Biochemist: The target, tubulin-specific chaperone A from Bacillariophyta, ends in a lone phenylalanine on an acidic tail. What is designed against it?

Target: MPLRNKGTTDPEKQLKIKASACKRLAKEAGYYEKEVKENEGKLAKMKADGRDPYDIKKFEEVLGESYMMVPDSKARLKKALEDLSLFLKNNSNVLDPESESMSEAKSIVATHSENDKETNDVDETKLDDLEEGEDF

Starting minibinder: GFYEEILEEAEELLEGLREYARGADEEEREFVEVLYRAAKRIRRFVEDAEDVAEYGGSEELAREEREMAERYREFLRQLRRLYRELQ

The two are predicted to dock like this:
Amino acid sequence: MPLRNKGTTDPEKQLKIKASACKRLAKEAGYYEKEVKENEGKLAKMKADGRDPYDIKKFEEVLGESYMMVPDSKARLKKALEDLSLFLKNNSNVLDPESESMSEAKSIVATHSENDKETNDVDETKLDDLEEGEDF
Amino acid sequence: GFYEEILEEAEELLEGLREYARGADEEEREFVEVLYRAAKRIRRFVEDAEDVAEYGGSEELAREEREMAERYREFLRQLRRLYRELQ
Repeated sequence: MPLRNKGTTDPEKQLKIKASACKRLAKEAGYYEKEVKENEGKLAKMKADGRDPYDIKKFEEVLGESYMMVPDSKARLKKALEDLSLFLKNNSNVLDPESESMSEAKSIVATHSENDKETNDVDETKLDDLEEGEDF
Repeated sequence: GFYEEILEEAEELLEGLREYARGADEEEREFVEVLYRAAKRIRRFVEDAEDVAEYGGSEELAREEREMAERYREFLRQLRRLYRELQ
């Protein structure tokens, strides 16, 4: 078994991590977009209801940070997709073409190549990465 | 380490928010929920960013992930300041 070094020892592990990063960044961008819209609605209602201006300011501060995360997540997704695509191209001879990781990686690249040509929001109603069941 | 420090900050804030929520009224609870969700997302992103930085095989991608983690740390610290104002 090869020893781990600088992240190049196991190309199948690298493939999994690169594909997972793309999936995560796409879901994160969708989460932030939904969160911004929900919080805009909450903020509008707070203003219409005459809530304490200090409370409104606190919500505005969190919302402002969420706005900044949307473009950052999308920019990083683009770079992660380029990294994954290049890895597939350069390492096809050492990767198992029938693995689940390969199938997933190809699906991710295909999906987001179409998104580059035609903007497509994350419209899935089920976002499985949210932690459910954690007590609040 | 850098990532571990951020994760510790996130866990501490999440624990504090859970404890505070037990006694919060409806309006306070609404705001606590916003802080809690943001901190949970930061924790998750930082956990995954560490894996990409260490095992992803790209020094450029690792640098990008660290840069984003730095922005998440600043956001987390702002969330913590807002939480302290509730106390």

Structural biologist: An 87-residue, three-helix binder whose second and third helices lie along the target's helices, while that terminal residue, Phe136, rests against the first and second. All structures and binding effects here are computed, not measured.

Biochemist: What does the first trial, F31E, do?

Structural biologist: It is predicted to be harmful. In helix 2, the binder's Phe31 lies against the target's Lys58, Phe59 and Val62. Glutamate gives that up for a salt bridge to the target's Arg51, close to its like-charged Asp55. This patch seems to prefer a hydrophobic partner.

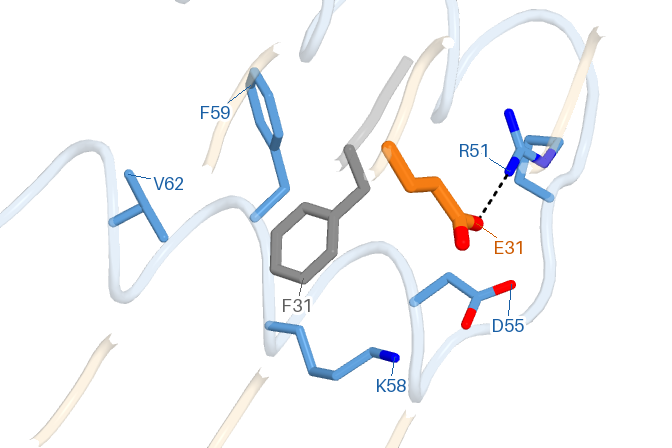
F31E near the target's Arg51, Asp55, Lys58, Phe59 and Val62, with the old side chain gray, the new one orange and target residues blue. Throughout, dashed lines are the polar contacts of just the one model drawn; the text goes by what most predictions agree on, which may be fewer bonds.

Biochemist: And Q78V, in helix 3?

Structural biologist: The modelled interface improves. Glutamine contacts the target's Glu65, and valine reaches both Glu61 and Glu65, perhaps fitting against their nonpolar stems. The binder's Phe75 also picks up the target's Val62. This becomes the incumbent, the best design so far and the base for the next mutation.

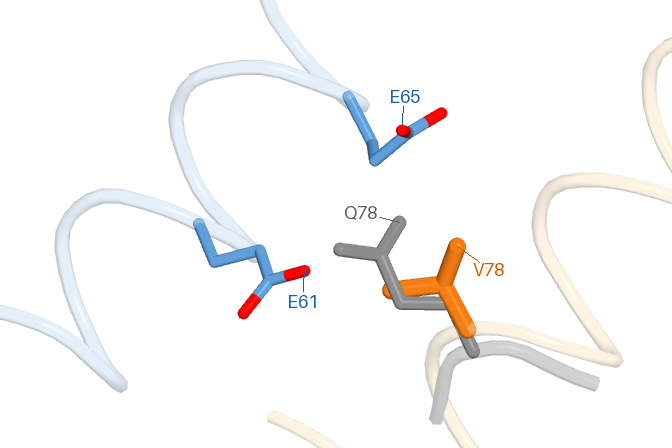
Q78V beside the target's Glu61 and Glu65.

Biochemist: What about L61I?

Structural biologist: A large predicted gain, and it is carried forward. Leucine, early in helix 3, meets the target's Ala80 and Asp83, whereas isoleucine meets Ala21 on another helix. The binder's Val52 and Met68 gain contacts with the target's Arg24 and Leu25 respectively, though a salt bridge to Arg24 goes. Branching nearer the backbone may seat the binder better.

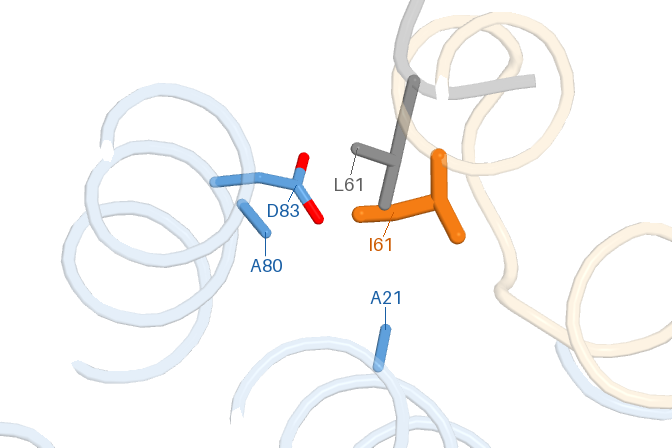
L61I with the target's Ala21, Ala80 and Asp83.

Biochemist: How does F31A/Y55F/G57V fare?

Structural biologist: The modelled interface deteriorates sharply, and the binder shifts. Ala31 loses the ring's contacts with the target's Lys58 and Val62. Phe55 keeps tyrosine's contact with the target's Ile17, and Val57, in the loop, only grazes the target. Losing Phe31 is a plausible cause, but the mutations cannot be separated.

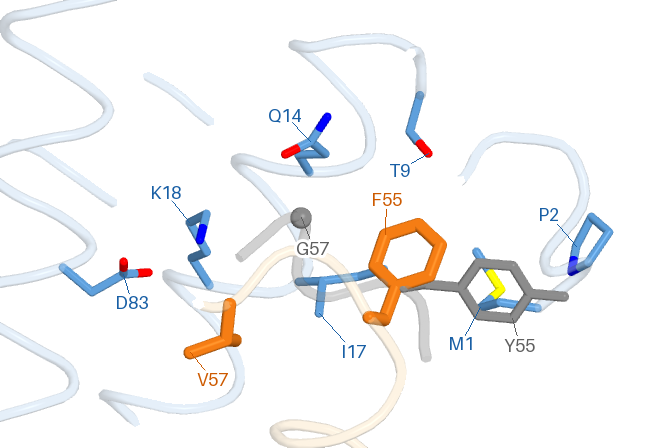
Y55F/G57V near the target's Gln14, Ile17, Lys18 and Asp83.

Biochemist: What happens with M68S?

Structural biologist: It is expected to reduce affinity greatly. From helix 3, methionine spans the target's Leu25, Glu28, Met69 and Arg76. Serine offers just a hydrogen bond to Arg76, probably leaving a gap in this setting.

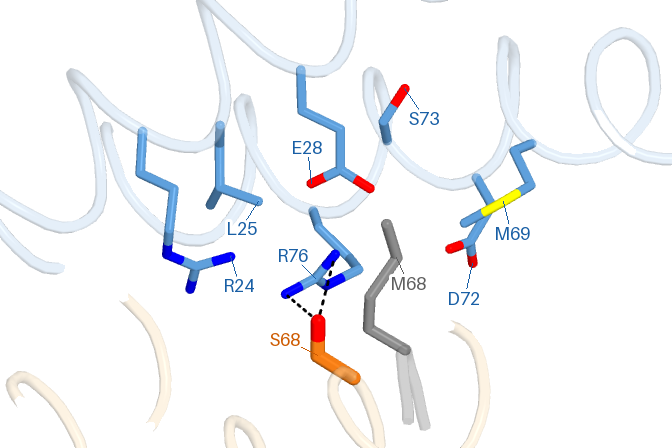
M68S among the target's Leu25, Glu28, Met69 and Arg76.

Biochemist: And E30I/F75N/V78R?

Structural biologist: A large predicted loss, with no reliable placement of the binder. In the incumbent, Glu30 pairs with the target's Lys42 and Arg51, Phe75 covers its Tyr32, Glu65 and Met69, and Val78 touches its Glu65. Any of those substitutions could be responsible.

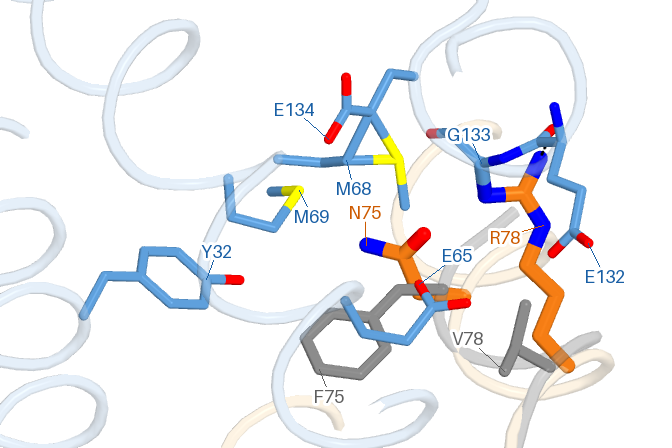
F75N/V78R with the target's Tyr32, Glu65 and Met69.

Biochemist: What comes of E30P/G56F/Y72V?

Structural biologist: Together they are predicted to be very harmful, and the pose moves. Pro30 loses glutamate's salt bridges and may distort helix 2. Val72 cannot make tyrosine's hydrogen bonds to the target's Glu28 and Tyr32. In the loop, Phe56 finds the target's Lys79 and Asp83, apparently too little compensation.

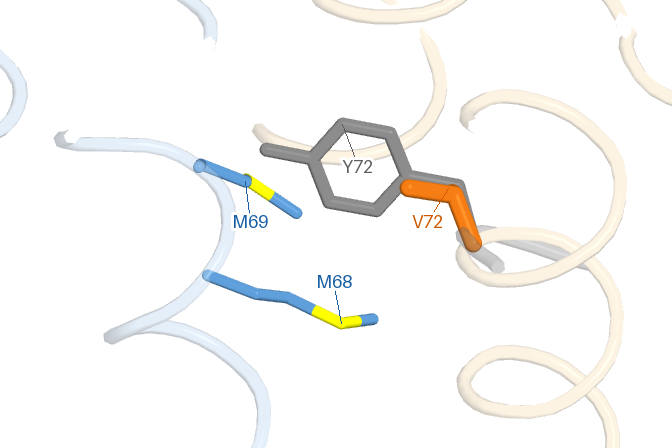
Y72V near the target's Met68 and Met69, with the old binder laid onto the new pose.

Biochemist: And the charged set Y55R/G57E/R71E?

Structural biologist: Again the modelled interface deteriorates greatly and the binder is displaced. Arg55 loses tyrosine's contact with the target's Ile17, while Glu57 pairs with its Lys13. Reversing the charge at binder position 71 trades a bridge to the target's Glu65 for one to Arg76, beside the like-charged Asp72. New salt bridges need not mean a better fit.

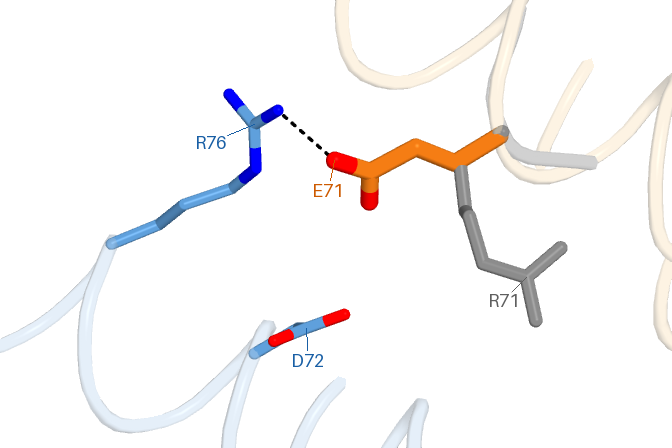
R71E near the target's Asp72 and Arg76, with the old binder laid onto the new pose.

Biochemist: What about F45L/M68S/Y72N?

Structural biologist: That combination is expected to enhance affinity and becomes the incumbent. In helix 2, Phe45 lies against the target's Arg24 and Glu28, whereas leucine meets Lys27, Glu28, Tyr31 and Tyr32. Ser68 now hydrogen-bonds to the target's Arg24 and Glu28, and Asn72 preserves tyrosine's bonds to Glu28 and Tyr32. Since M68S alone is a predicted loss, context matters: shrinking these side chains together may let serine reach its partners. No single mutation can take the credit.

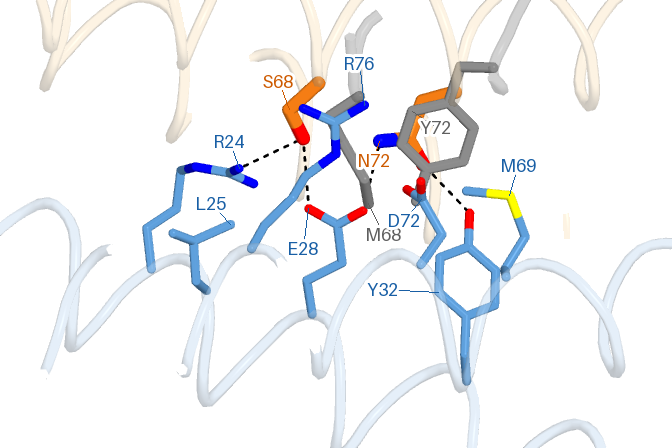
M68S/Y72N with the target's Arg24, Glu28, Tyr32 and Arg76.

Biochemist: From there, what does V52N do?

Structural biologist: It brings a large predicted loss. Valine, late in helix 2, nestles against the target's Ser20, Ala21 and Arg24, while asparagine makes only glancing contact. A polar amide probably suits that small nonpolar surface poorly.

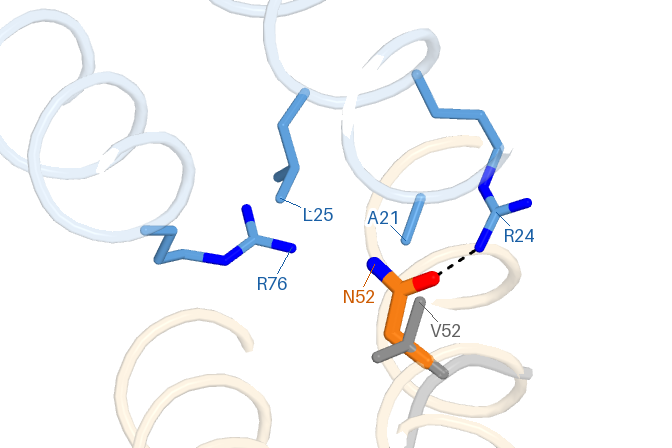
V52N near the target's Ala21, Arg24, Leu25 and Arg76, with the old binder laid onto the new pose.

Biochemist: And L86E, near the binder's C-terminus?

Structural biologist: Affinity is expected to fall. Leucine just brushes the target's Lys58, and glutamate forms a salt bridge with it. At the far end, however, contacts with the target's Lys13 and Ile17 disappear. An exposed ion pair may be worth too little to offset that.

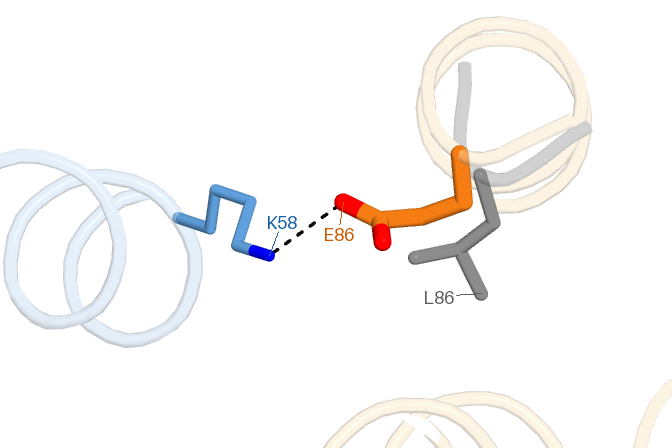
L86E beside the target's Lys58.

Biochemist: How does R44E turn out?

Structural biologist: It is predicted to be harmless, with no real gain. In helix 2, arginine touches the target's Tyr31 and Leu130 but sits near the positive Lys27. Glutamate pairs with Lys27 and hydrogen-bonds to Tyr31, yet binder contacts with the target's Phe136 are lost, so the effects may cancel. Arg44 stays.

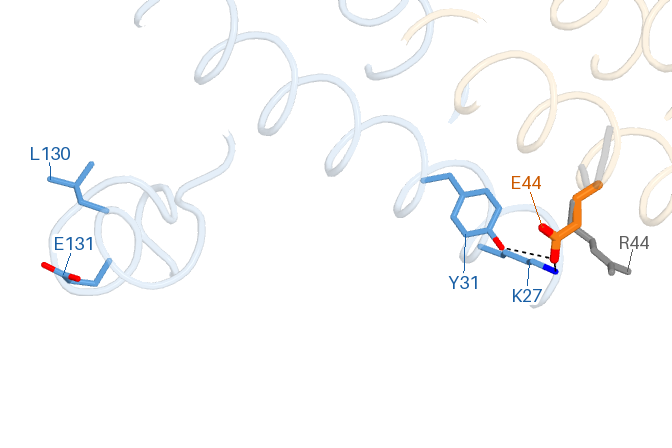
R44E with the target's Lys27, Tyr31 and Leu130.

Biochemist: What of A53Q?

Structural biologist: The modelled interface is essentially unchanged. Alanine, in helix 2, has no lasting target contact, and glutamine only skims the target's Ile17. The incumbent stands.

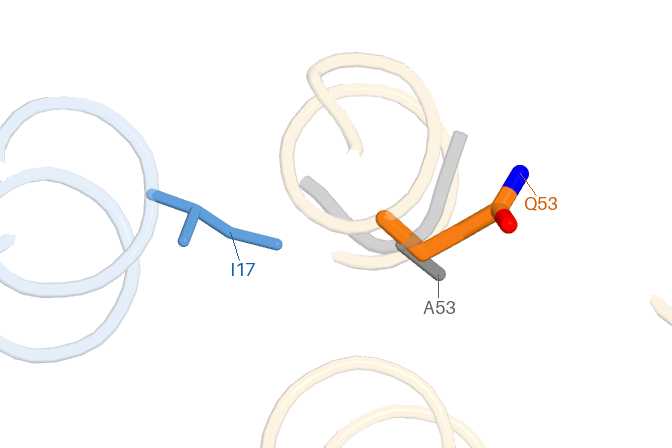
A53Q near the target's Ile17.

Biochemist: And next door, E54L?

Structural biologist: That is predicted to be very harmful. Neither side chain holds a contact with the target, so local contacts do not explain it. The binder's Ala49 does lose the target's Arg24, and Val52 loses Ser20 and Ala21, suggesting an indirect effect.

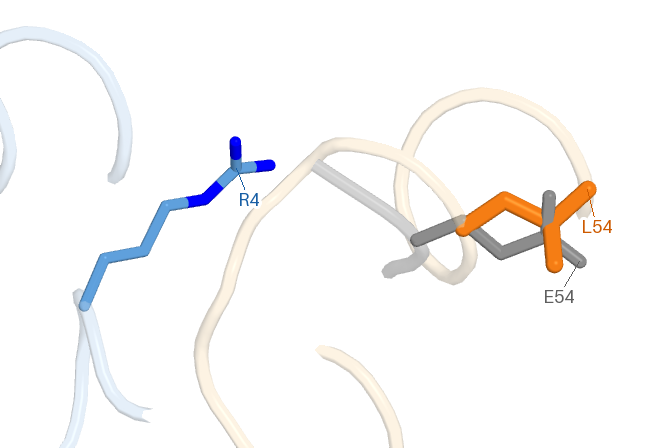
E54L with the target's Arg4.

Biochemist: What does E85Q change?

Structural biologist: Predicted affinity stays about level, and the mutation is not kept. At the end of helix 3, either side chain only brushes the target's Tyr54, so the charge seems to matter little.

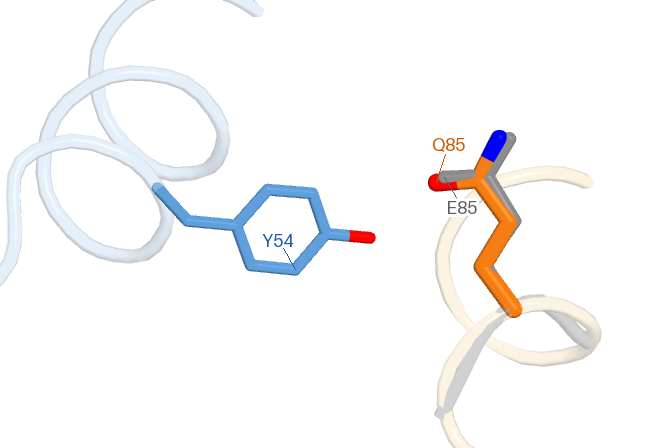
E85Q beside the target's Tyr54.

Biochemist: And E33S?

Structural biologist: It is predicted to be neutral. Glutamate and serine both touch the target's Phe136 from helix 2, so that contact apparently needs neither length nor charge. The incumbent keeps Glu33.

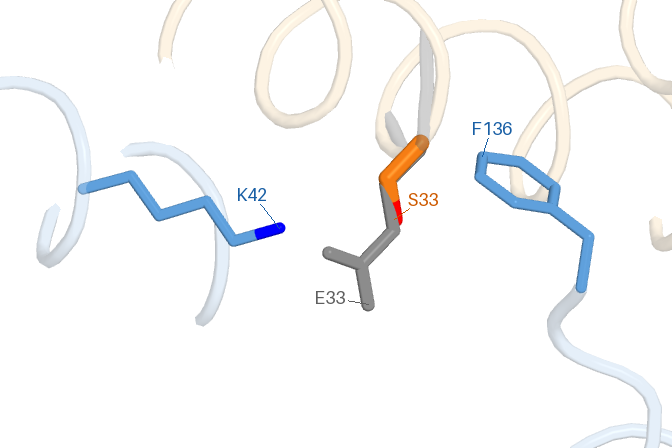
E33S with the target's Lys42 and Phe136.

Biochemist: What about N72S?

Structural biologist: The modelled interface deteriorates. Asparagine hydrogen-bonds to the target's Glu28 and Tyr32, but serine keeps only Tyr32, and the binder's Ser68 loses Glu28 too. The shorter side chain probably cannot sustain the network.

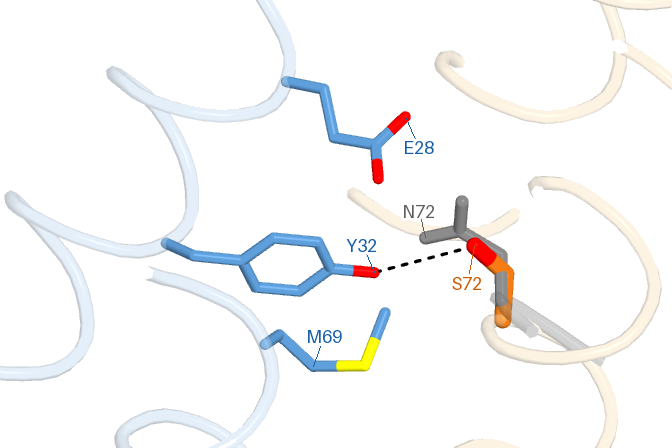
N72S with the target's Glu28, Tyr32 and Met69.

Biochemist: Which design is best overall?

Structural biologist: The one carrying F45L/L61I/M68S/Y72N/Q78V. It shows a large predicted gain over the start, and its interface is modelled with confidence.

Final design: GFYEEILEEAEELLEGLREYARGADEEEREFVEVLYRAAKRIRRLVEDAEDVAEYGGSEEIAREERESAERNREFLRVLRRLYRELQ

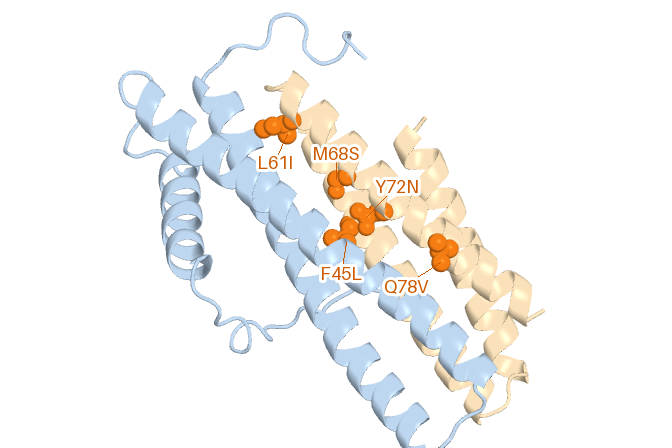
The final complex, with the target pale blue, the binder pale orange and side chains that differ from the start as orange spheres.

Biochemist: So what does this target want from a binder?

Structural biologist: The predictions favor hydrophobic side chains at several anchors: Phe31 against the target's Phe59 and Val62, Val52 and Ile61 along its Ile17 to Arg24 stretch, and Val78 against its Glu65. Phe75 also makes broad contact, though no trial isolates it.

In the middle, they favor Leu45, Ser68 and Asn72 as a set, the polar pair hydrogen-bonding around the target's Glu28 and position 72 also reaching its Tyr32. The target's Phe136 rests against the binder's Val32, Glu33 and Tyr36, though no trial shows it to be essential. Binder positions 33, 44, 53 and 85 tolerate the substitutions tried.

The predictions argue against polar replacements for Phe31 or Val52, shrinking position 68 on its own, serine at 72, leucine at 54, and giving up good packing for an extra salt bridge.